Q: A methionine lies on one of the target's strands, in a site it shares with helices and loops. What is this protein, and what is the starting binder?

A: The target is an Imm7 family immunity protein from Longimicrobium sp., and the binder is a nanobody, numbered sequentially rather than by an antibody scheme. Every structure here, and every gain, loss or draw, is computed rather than measured.

Target: MFEYHAWAMLEPEGGSEAEDALADALNARIAELDDATRESFRVTRLNALMVHASGLRNRTQGAVLSLFEWLARECPQAYGLIYFRGEDLGADGLYRFEVMRIHRGTIQYLEDRYFTDAP

Starting binder: EVQLQASGGGLVQAGGSLRLSCAASGSIDTNLYMAWYRQSPGKERELVAKSIFGAPRYADSVKGRFTISNDAAKNTVDLQMNSLKPEDTAVYYCNALLGFSGARLGDGGAVWGQGTQVTVSS

Backbone model:
């Protein structure tokens, strides 16, 4: 099982033209995903460009993680969180949440403080 | 189809060092997720080290002795093993996630390599 809950606020420099270009590139990337993975994504523009992805899959979907990695590089102003766990990713054989912060063009590991044992 | 190959194993005396390498046969984002596992005879496979977006994590039994690192020039993820103990004797395996190259598979992008034997004598 692979569970993910991720979001990012996308605030590119260059006003609405830059935001439109980023939204187009983001939507093009999402369109390349398989149907099930694509269904888990939502892109909204309610005063700001924002993306959400949440899902529960049988196996780890590296494309979800790599899409947010691409976003962090494309939009250094972006900020957000990736909250996920995968049975095939567990460091100690436990199905525990990993937390990543999207900030200033990078993705950084954070310690989970809320679901430190199985929910 | 991407395949992983673990190499660098061998026989070493306790207190010695080895460097393992995990090479991919195709394009892979080594910064996304790479991991090393090991399996001793009669035991379950256990995680040794992992790197997620360049953030390393280690099993308690190897913390401070082993270091996972990326080599972008060689497209490899390496495991430097220092202060080796007889208890570290195992077959070591590497594992990676396929990012966008795995997006169309639909059921995960996890790829496993063949193992490399590490034997630590007392």
């Amino acid at each position: 099982m692979f569970e993910y809950h991720a979001w990012a606020m996308l605030e590119p420099e260059g006003g609405s033209e830059a935001e439109d270009a980023l939204a187009d590139a983001l939507n093009a990337r999402i369109a390349e995903l398989d149907d099930a993975t694509r269904e888990s994504f939502r892109v909204t523009r309610l005063n700001a460009l924002m993306v959400h992805a949440s899902g529960l899959r049988n196996r780890t979907q590296g494309a979800v993680l790599s899409l947010f990695e691409w976003l962090a590089r494309e939009c250094p102003q972006a900020y957000g969180l990736i909250y996920f766990r995968g049975e095939d990713l567990g460091a100690d054989g436990l199905y525990r949440f990993e937390v990543m912060r999207i900030h200033r063009g990078t993705i950084q590991y954070l310690e989970d403080r809320y679901f430190t044992d199985a929910p | 189809e991407v395949q992983l190959q673990a190499s660098g194993g061998g026989l070493v005396q306790a207190g010695g060092s080895l460097r393992l390498s995990c090479a991919a046969s195709g394009s892979i984002d080594t910064n996304l997720y790479m991991a090393w596992y090991r399996q001793s005879p009669g035991k379950e496979r256990e995680l040794v080290a992992k790197s997620i977006f360049g953030a390393p994590r280690y099993a308690d039994s190897v913390k401070g002795r082993f270091t996972i690192s990326n080599d972008a020039a060689k497209n490899t993820v390496d495991l430097q093993m220092n202060s080796l103990k007889p208890e570290d004797t195992a077959v070591y395996y590497c594992n990676a996630l396929l990012g966008f190259s795995g997006a169309r598979l639909g059921d995960g992008g996890a790829v496993w390599g063949q193992g490399t034997q590490v034997t630590v004598s007392s």

Q: Consider the first trial, binder Phe53 to Trp and Phe100 to Trp. Does it raise, lower, or preserve binding?

A: It raises predicted binding, and this becomes the working design. In CDR3, Trp100 keeps the target's Arg29 and Leu67, gives up Ser66, and adds Glu32, Leu33 and Ala63, hydrogen bonding to Glu32. In CDR2, Trp53 trades target Leu65 for a hydrogen bond to the Ile107 backbone. Both larger rings offer an NH that phenylalanine lacks, so either may help.

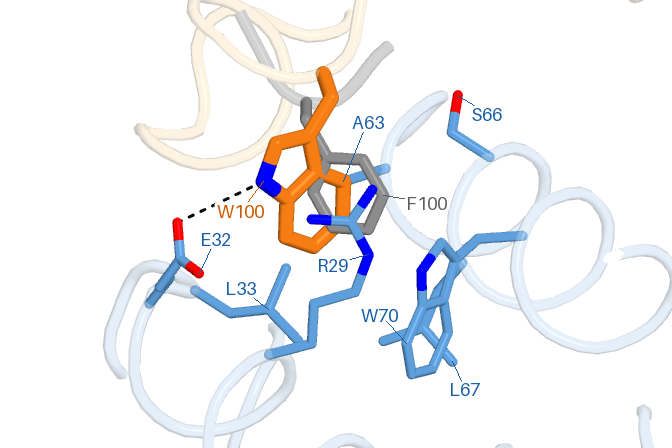
Phe100 to Trp near target Arg29, Glu32, Leu33 and Leu67, with the old side chain gray, the new one orange and the target's residues blue. Dashes in these pictures mark polar contacts in a single prediction; only those that persist from model to model count as bonds in the text.

Q: Would a variant with Ala103 to Ser and Asp107 to Ser bind less well than the working design?

A: Yes, far less well, by prediction. CDR3 residue 103 still rests on target Ala63, while 107 grazes Gln61 instead of Arg59. Losing a negative charge near that arginine may matter, but such small contact changes hardly explain the drop.

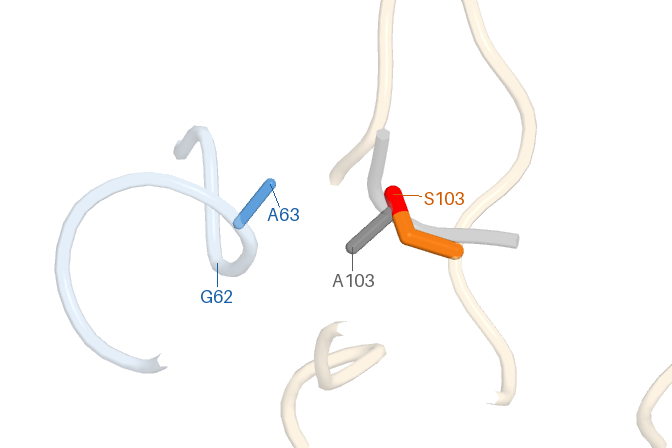
Ala103 to Ser beside target Gly62 and Ala63.

Q: Are Tyr33 to Trp and Ile52 to Phe together a gain or a loss?

A: Seemingly neither; a predicted wash, so neither is kept. In CDR1, Trp33 lies against target Leu89 as tyrosine did. In CDR2, Phe52 keeps target Glu98 and exchanges Met100 for Phe84, Leu89 and Tyr109. The two effects could be small or could cancel.

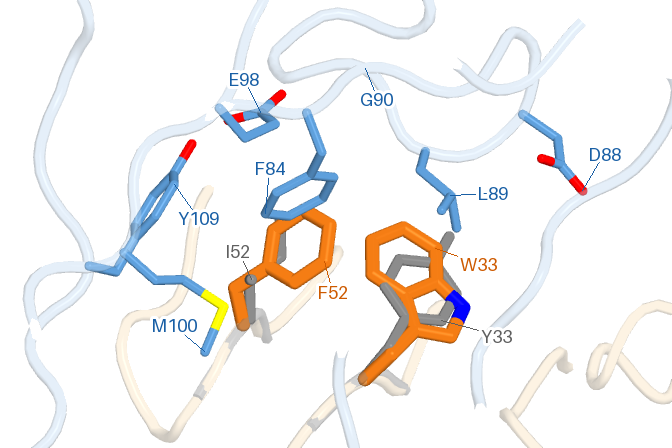
Tyr33 to Trp and Ile52 to Phe among target Phe84, Leu89, Glu98, Met100 and Tyr109.

Q: What do Ala103 to Ile and Leu105 to Asp do to binding?

A: They weaken it in the model. Ile103 touches target Gly62 as well as Ala63, but Asp105 loses leucine's light contact with target Asp34, and binder Arg104 and Gly106 lose their backbone bonds to it. Added bulk or charge repulsion may displace the loop.

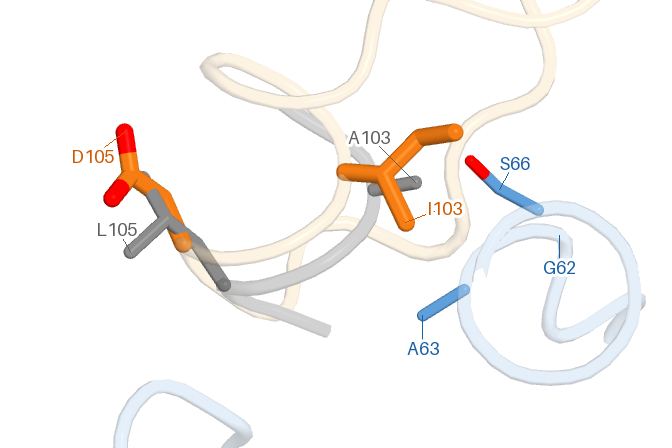
Ala103 to Ile and Leu105 to Asp, with target Gly62, Ala63 and Ser66.

Q: In what direction, if any, would Arg104 to Lys and Gly106 to Asn move binding?

A: Sharply downward, as computed. Arg104 had a salt bridge to target Glu32 and a backbone bond to Asp34; lysine holds neither, despite its charge. Asn106 leans on Asp34 without glycine's backbone bond. This stretch seems to depend on shape as well as charge.

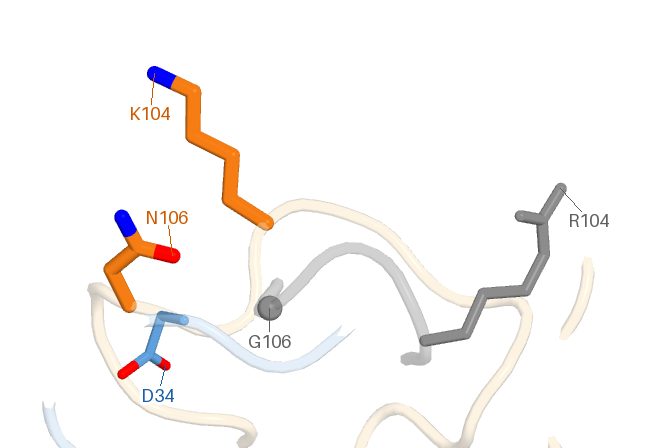
Arg104 to Lys and Gly106 to Asn near target Asp34, with the old binder laid onto the new pose.

Q: Consider Trp53 back to Phe, with Arg104 to Glu. Does that raise, lower, or preserve binding?

A: It lowers predicted binding. Phe53 regains target Leu65 but cannot bond to the Ile107 backbone. Glu104 loses arginine's hold on target Glu32 and Asp34, plausibly because acid now faces acid.

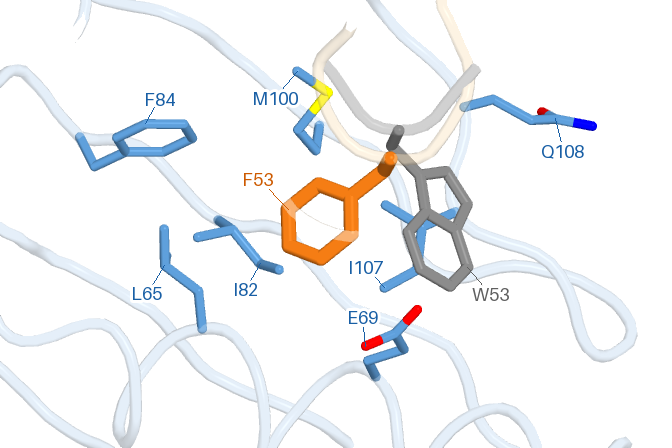
Trp53 to Phe among target Leu65, Glu69, Met100 and Ile107.

Q: Would a variant with Leu32 to Ile and Ala110 to Ile bind less well?

A: No, it is expected to bind better, and both mutations join the working design. In CDR1, Ile32 extends leucine's contact with target Leu65 to Ser66 and Glu69. In CDR3, Ala110 only brushed target Thr60 and Asp88, whereas Ile110 settles against Thr60 and Leu89. The branched, nonpolar side chains probably fill spare room.

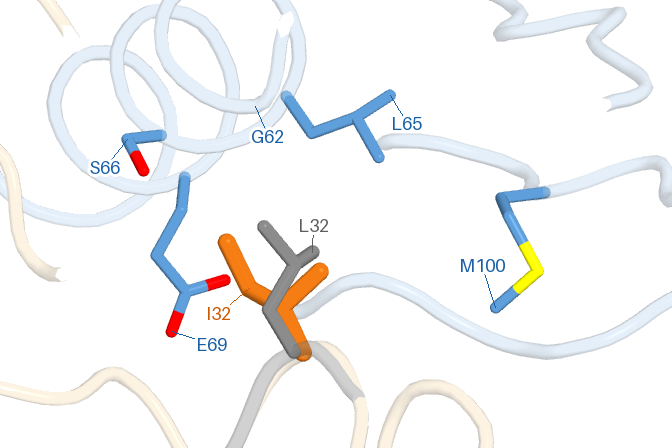
Leu32 to Ile beside target Leu65, Ser66 and Glu69.

Q: Are Ile52 to Leu and Gly106 to Asp a gain or a loss?

A: Seemingly a loss, going by the prediction. Leu52 swaps target Met100 for Phe84. Asp106 gains a backbone bond to target Arg59, but brings a like charge near Asp34, and the binder's backbone bonds to Asp34 disappear. Repulsion is a plausible cause.

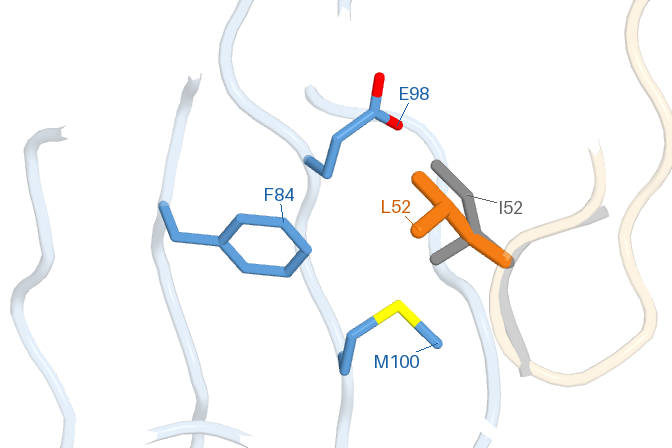
Ile52 to Leu near target Phe84, Glu98 and Met100.

Q: What do Ile52 to Phe and Leu105 to Gly do to binding?

A: They strengthen modelled binding, and both are carried forward. Phe52 retains target Glu98 and Met100 and adds Phe84 and Leu89, a largely nonpolar patch suited to a ring. Gly105 skims target Asp34 as leucine did, while binder Tyr33 gains hydrogen bonds to the Asp88 and Gly90 backbone. Phe52 gave no gain alongside Trp33, so its surroundings or Gly105 may matter.

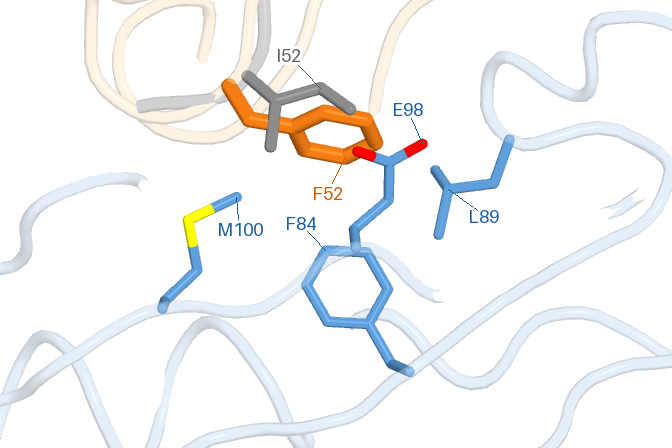
Ile52 to Phe among target Phe84, Leu89, Glu98 and Met100.

Q: Which way, if any, would Leu98 to Ala and Ile110 to Tyr move binding?

A: Steeply downward in the prediction. In CDR3, Ala98 loses leucine's faint touch on target Ser66. Tyr110 keeps target Thr60 and Leu89 but drops Asp88, and binder Tyr33 loses both bonds to that loop. Tyrosine may be too bulky, or Leu98 may support CDR3.

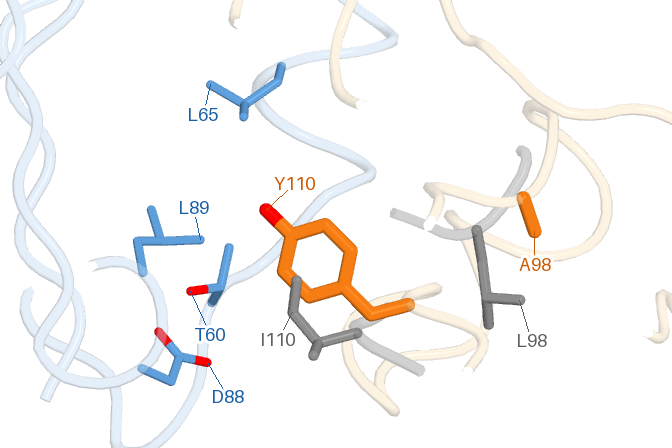
Leu98 to Ala and Ile110 to Tyr, with target Thr60, Leu65, Asp88 and Leu89.

Q: Consider Lys50 to Arg and Gly108 to Glu. Do they raise, lower, or preserve binding?

A: They lower it, as modelled. In CDR2, Arg50 preserves the salt bridge to target Glu98 but loses lysine's packing and hydrogen bond at Gly90. In CDR3, Glu108 gains a salt bridge to target Arg59 and loses glycine's backbone bond to Gly62. The new charge pair apparently cannot cover those losses.

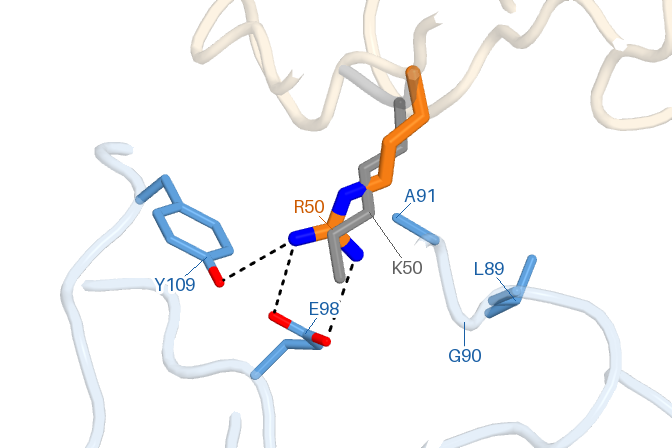
Lys50 to Arg near target Gly90 and Glu98.

Q: Would a variant with Trp53 to Phe and Trp100 to Gly bind less well?

A: Yes, it is predicted to, and the pose shifts. Gly100 abandons tryptophan's whole patch, including target Arg29, Glu32 and Leu67. Phe53 loses target Phe84, Met100 and the hydrogen bond Trp53 makes to Glu69 in the working design. Both large rings probably help seat the binder.

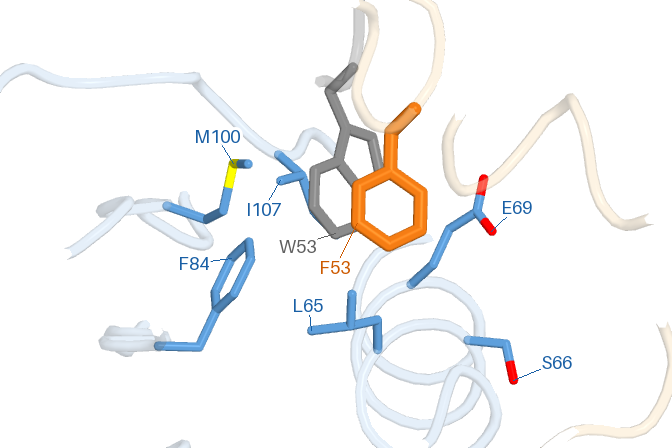
Trp53 to Phe near target Leu65, Glu69, Phe84, Met100 and Ile107.

Q: Are Phe52 to Glu and Arg104 to His a gain or a loss?

A: Seemingly a heavy predicted loss. Glu52 gives up the ring's packing around target Phe84 and Met100 and sets a negative charge by Glu98. His104 touches target Leu33 but lacks arginine's bonds to Glu32 and Asp34. Either could be costly.

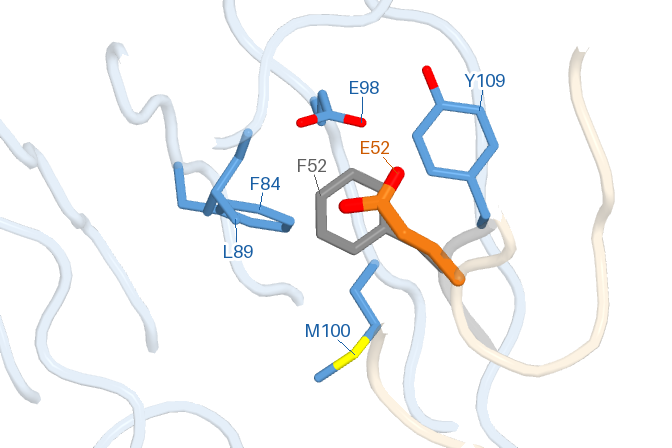
Phe52 to Glu among target Phe84, Leu89, Glu98 and Met100.

Q: What do Leu97 to Lys and Gly108 to Arg do to binding?

A: They greatly weaken predicted binding. Both original CDR3 residues met target Gly62, Leu97 by packing and Gly108 through its backbone. Long, charged side chains may not fit there, but the variant's placement is too uncertain to read contacts from.

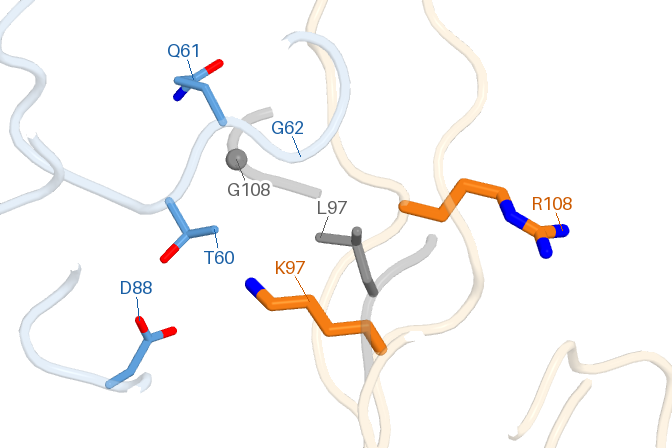
Leu97 to Lys and Gly108 to Arg, with target Thr60, Gln61, Gly62 and Asp88.

Q: In what direction, if any, would Ala55 to Leu and Gly108 to Asn move binding?

A: Far downward, by the computation. In CDR2, Leu55 loses alanine's contact with target Tyr109. Asn108 merely brushes target Thr60, Gln61 and Gly62, without glycine's backbone bond, and binder Tyr33 loses its bonds too. Both spots may need small residues.

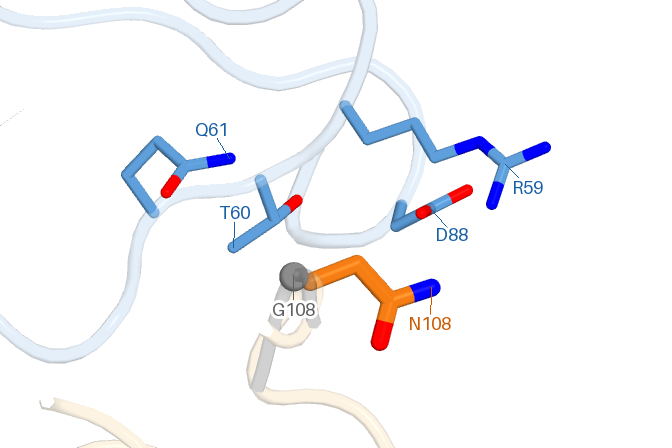
Gly108 to Asn near target Arg59, Thr60 and Gln61.

Q: Consider Arg57 to Lys and Gly108 to Lys. Do they raise, lower, or preserve binding?

A: They lower expected binding. In CDR2, Lys57 keeps arginine's packing on target Tyr109 and adds a hydrogen bond. Lys108, however, loses target Gly62, and binder Tyr33 and Tyr37 let go of Gly90. Position 108 is the likelier cause, since each replacement there accompanies a loss.

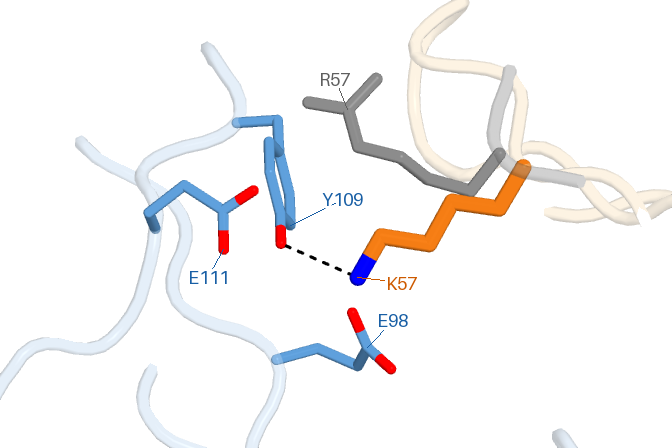
Arg57 to Lys beside target Glu98, Tyr109 and Glu111.

Q: Would a variant with Tyr33 to Phe and Gly105 to Asp bind less well?

A: Yes, much less well in the model. Phe33 keeps target Leu89 but has no hydroxyl for the Asp88 and Gly90 backbone, and binder Tyr37, Leu47 and Lys50 also lose Gly90. Asp105 loses glycine's light contact with target Asp34, perhaps through repulsion.

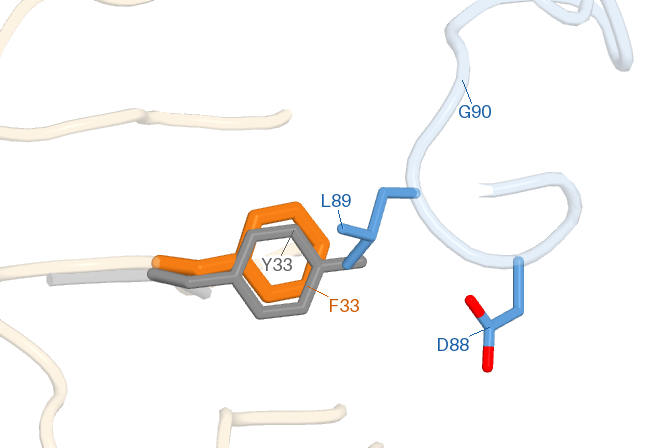
Tyr33 to Phe beside target Asp88, Leu89 and Gly90.

Q: Which design is best overall?

A: The working design from the ninth trial, with Ile32, Phe52, Trp53, Trp100, Gly105 and Ile110. Its interface is confidently modelled, and it is predicted to bind far better than the start.

Final binder: EVQLQASGGGLVQAGGSLRLSCAASGSIDTNIYMAWYRQSPGKERELVAKSFWGAPRYADSVKGRFTISNDAAKNTVDLQMNSLKPEDTAVYYCNALLGWSGARGGDGGIVWGQGTQVTVSS

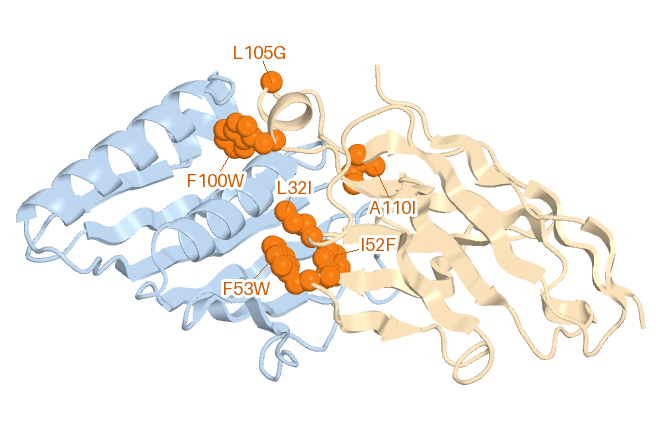
The whole final complex, target pale blue and binder pale orange, with side chains that differ from the start as orange spheres.

Q: What does this target want from a binder?

A: The mutations come in pairs, so individual roles are inferred. The predictions favor large aromatics at binder positions 52 and 53 over target Phe84 and Met100, and tryptophan at 100 against the helical patch around Arg29 and Leu67. They favor isoleucine at binder 32 and 110, Tyr33 and Lys50 bonding to the target's Gly90 loop, and Arg104 holding target Glu32 and Asp34.

They also favor keeping the binder small at 55 and 103, with glycine at 105, 106 and 108, where backbone fit seems to count. They disfavor acids at binder 52 and 104 to 106, near the target's own acids, and swaps that preserve a charge or ring but sacrifice its hydrogen bonds.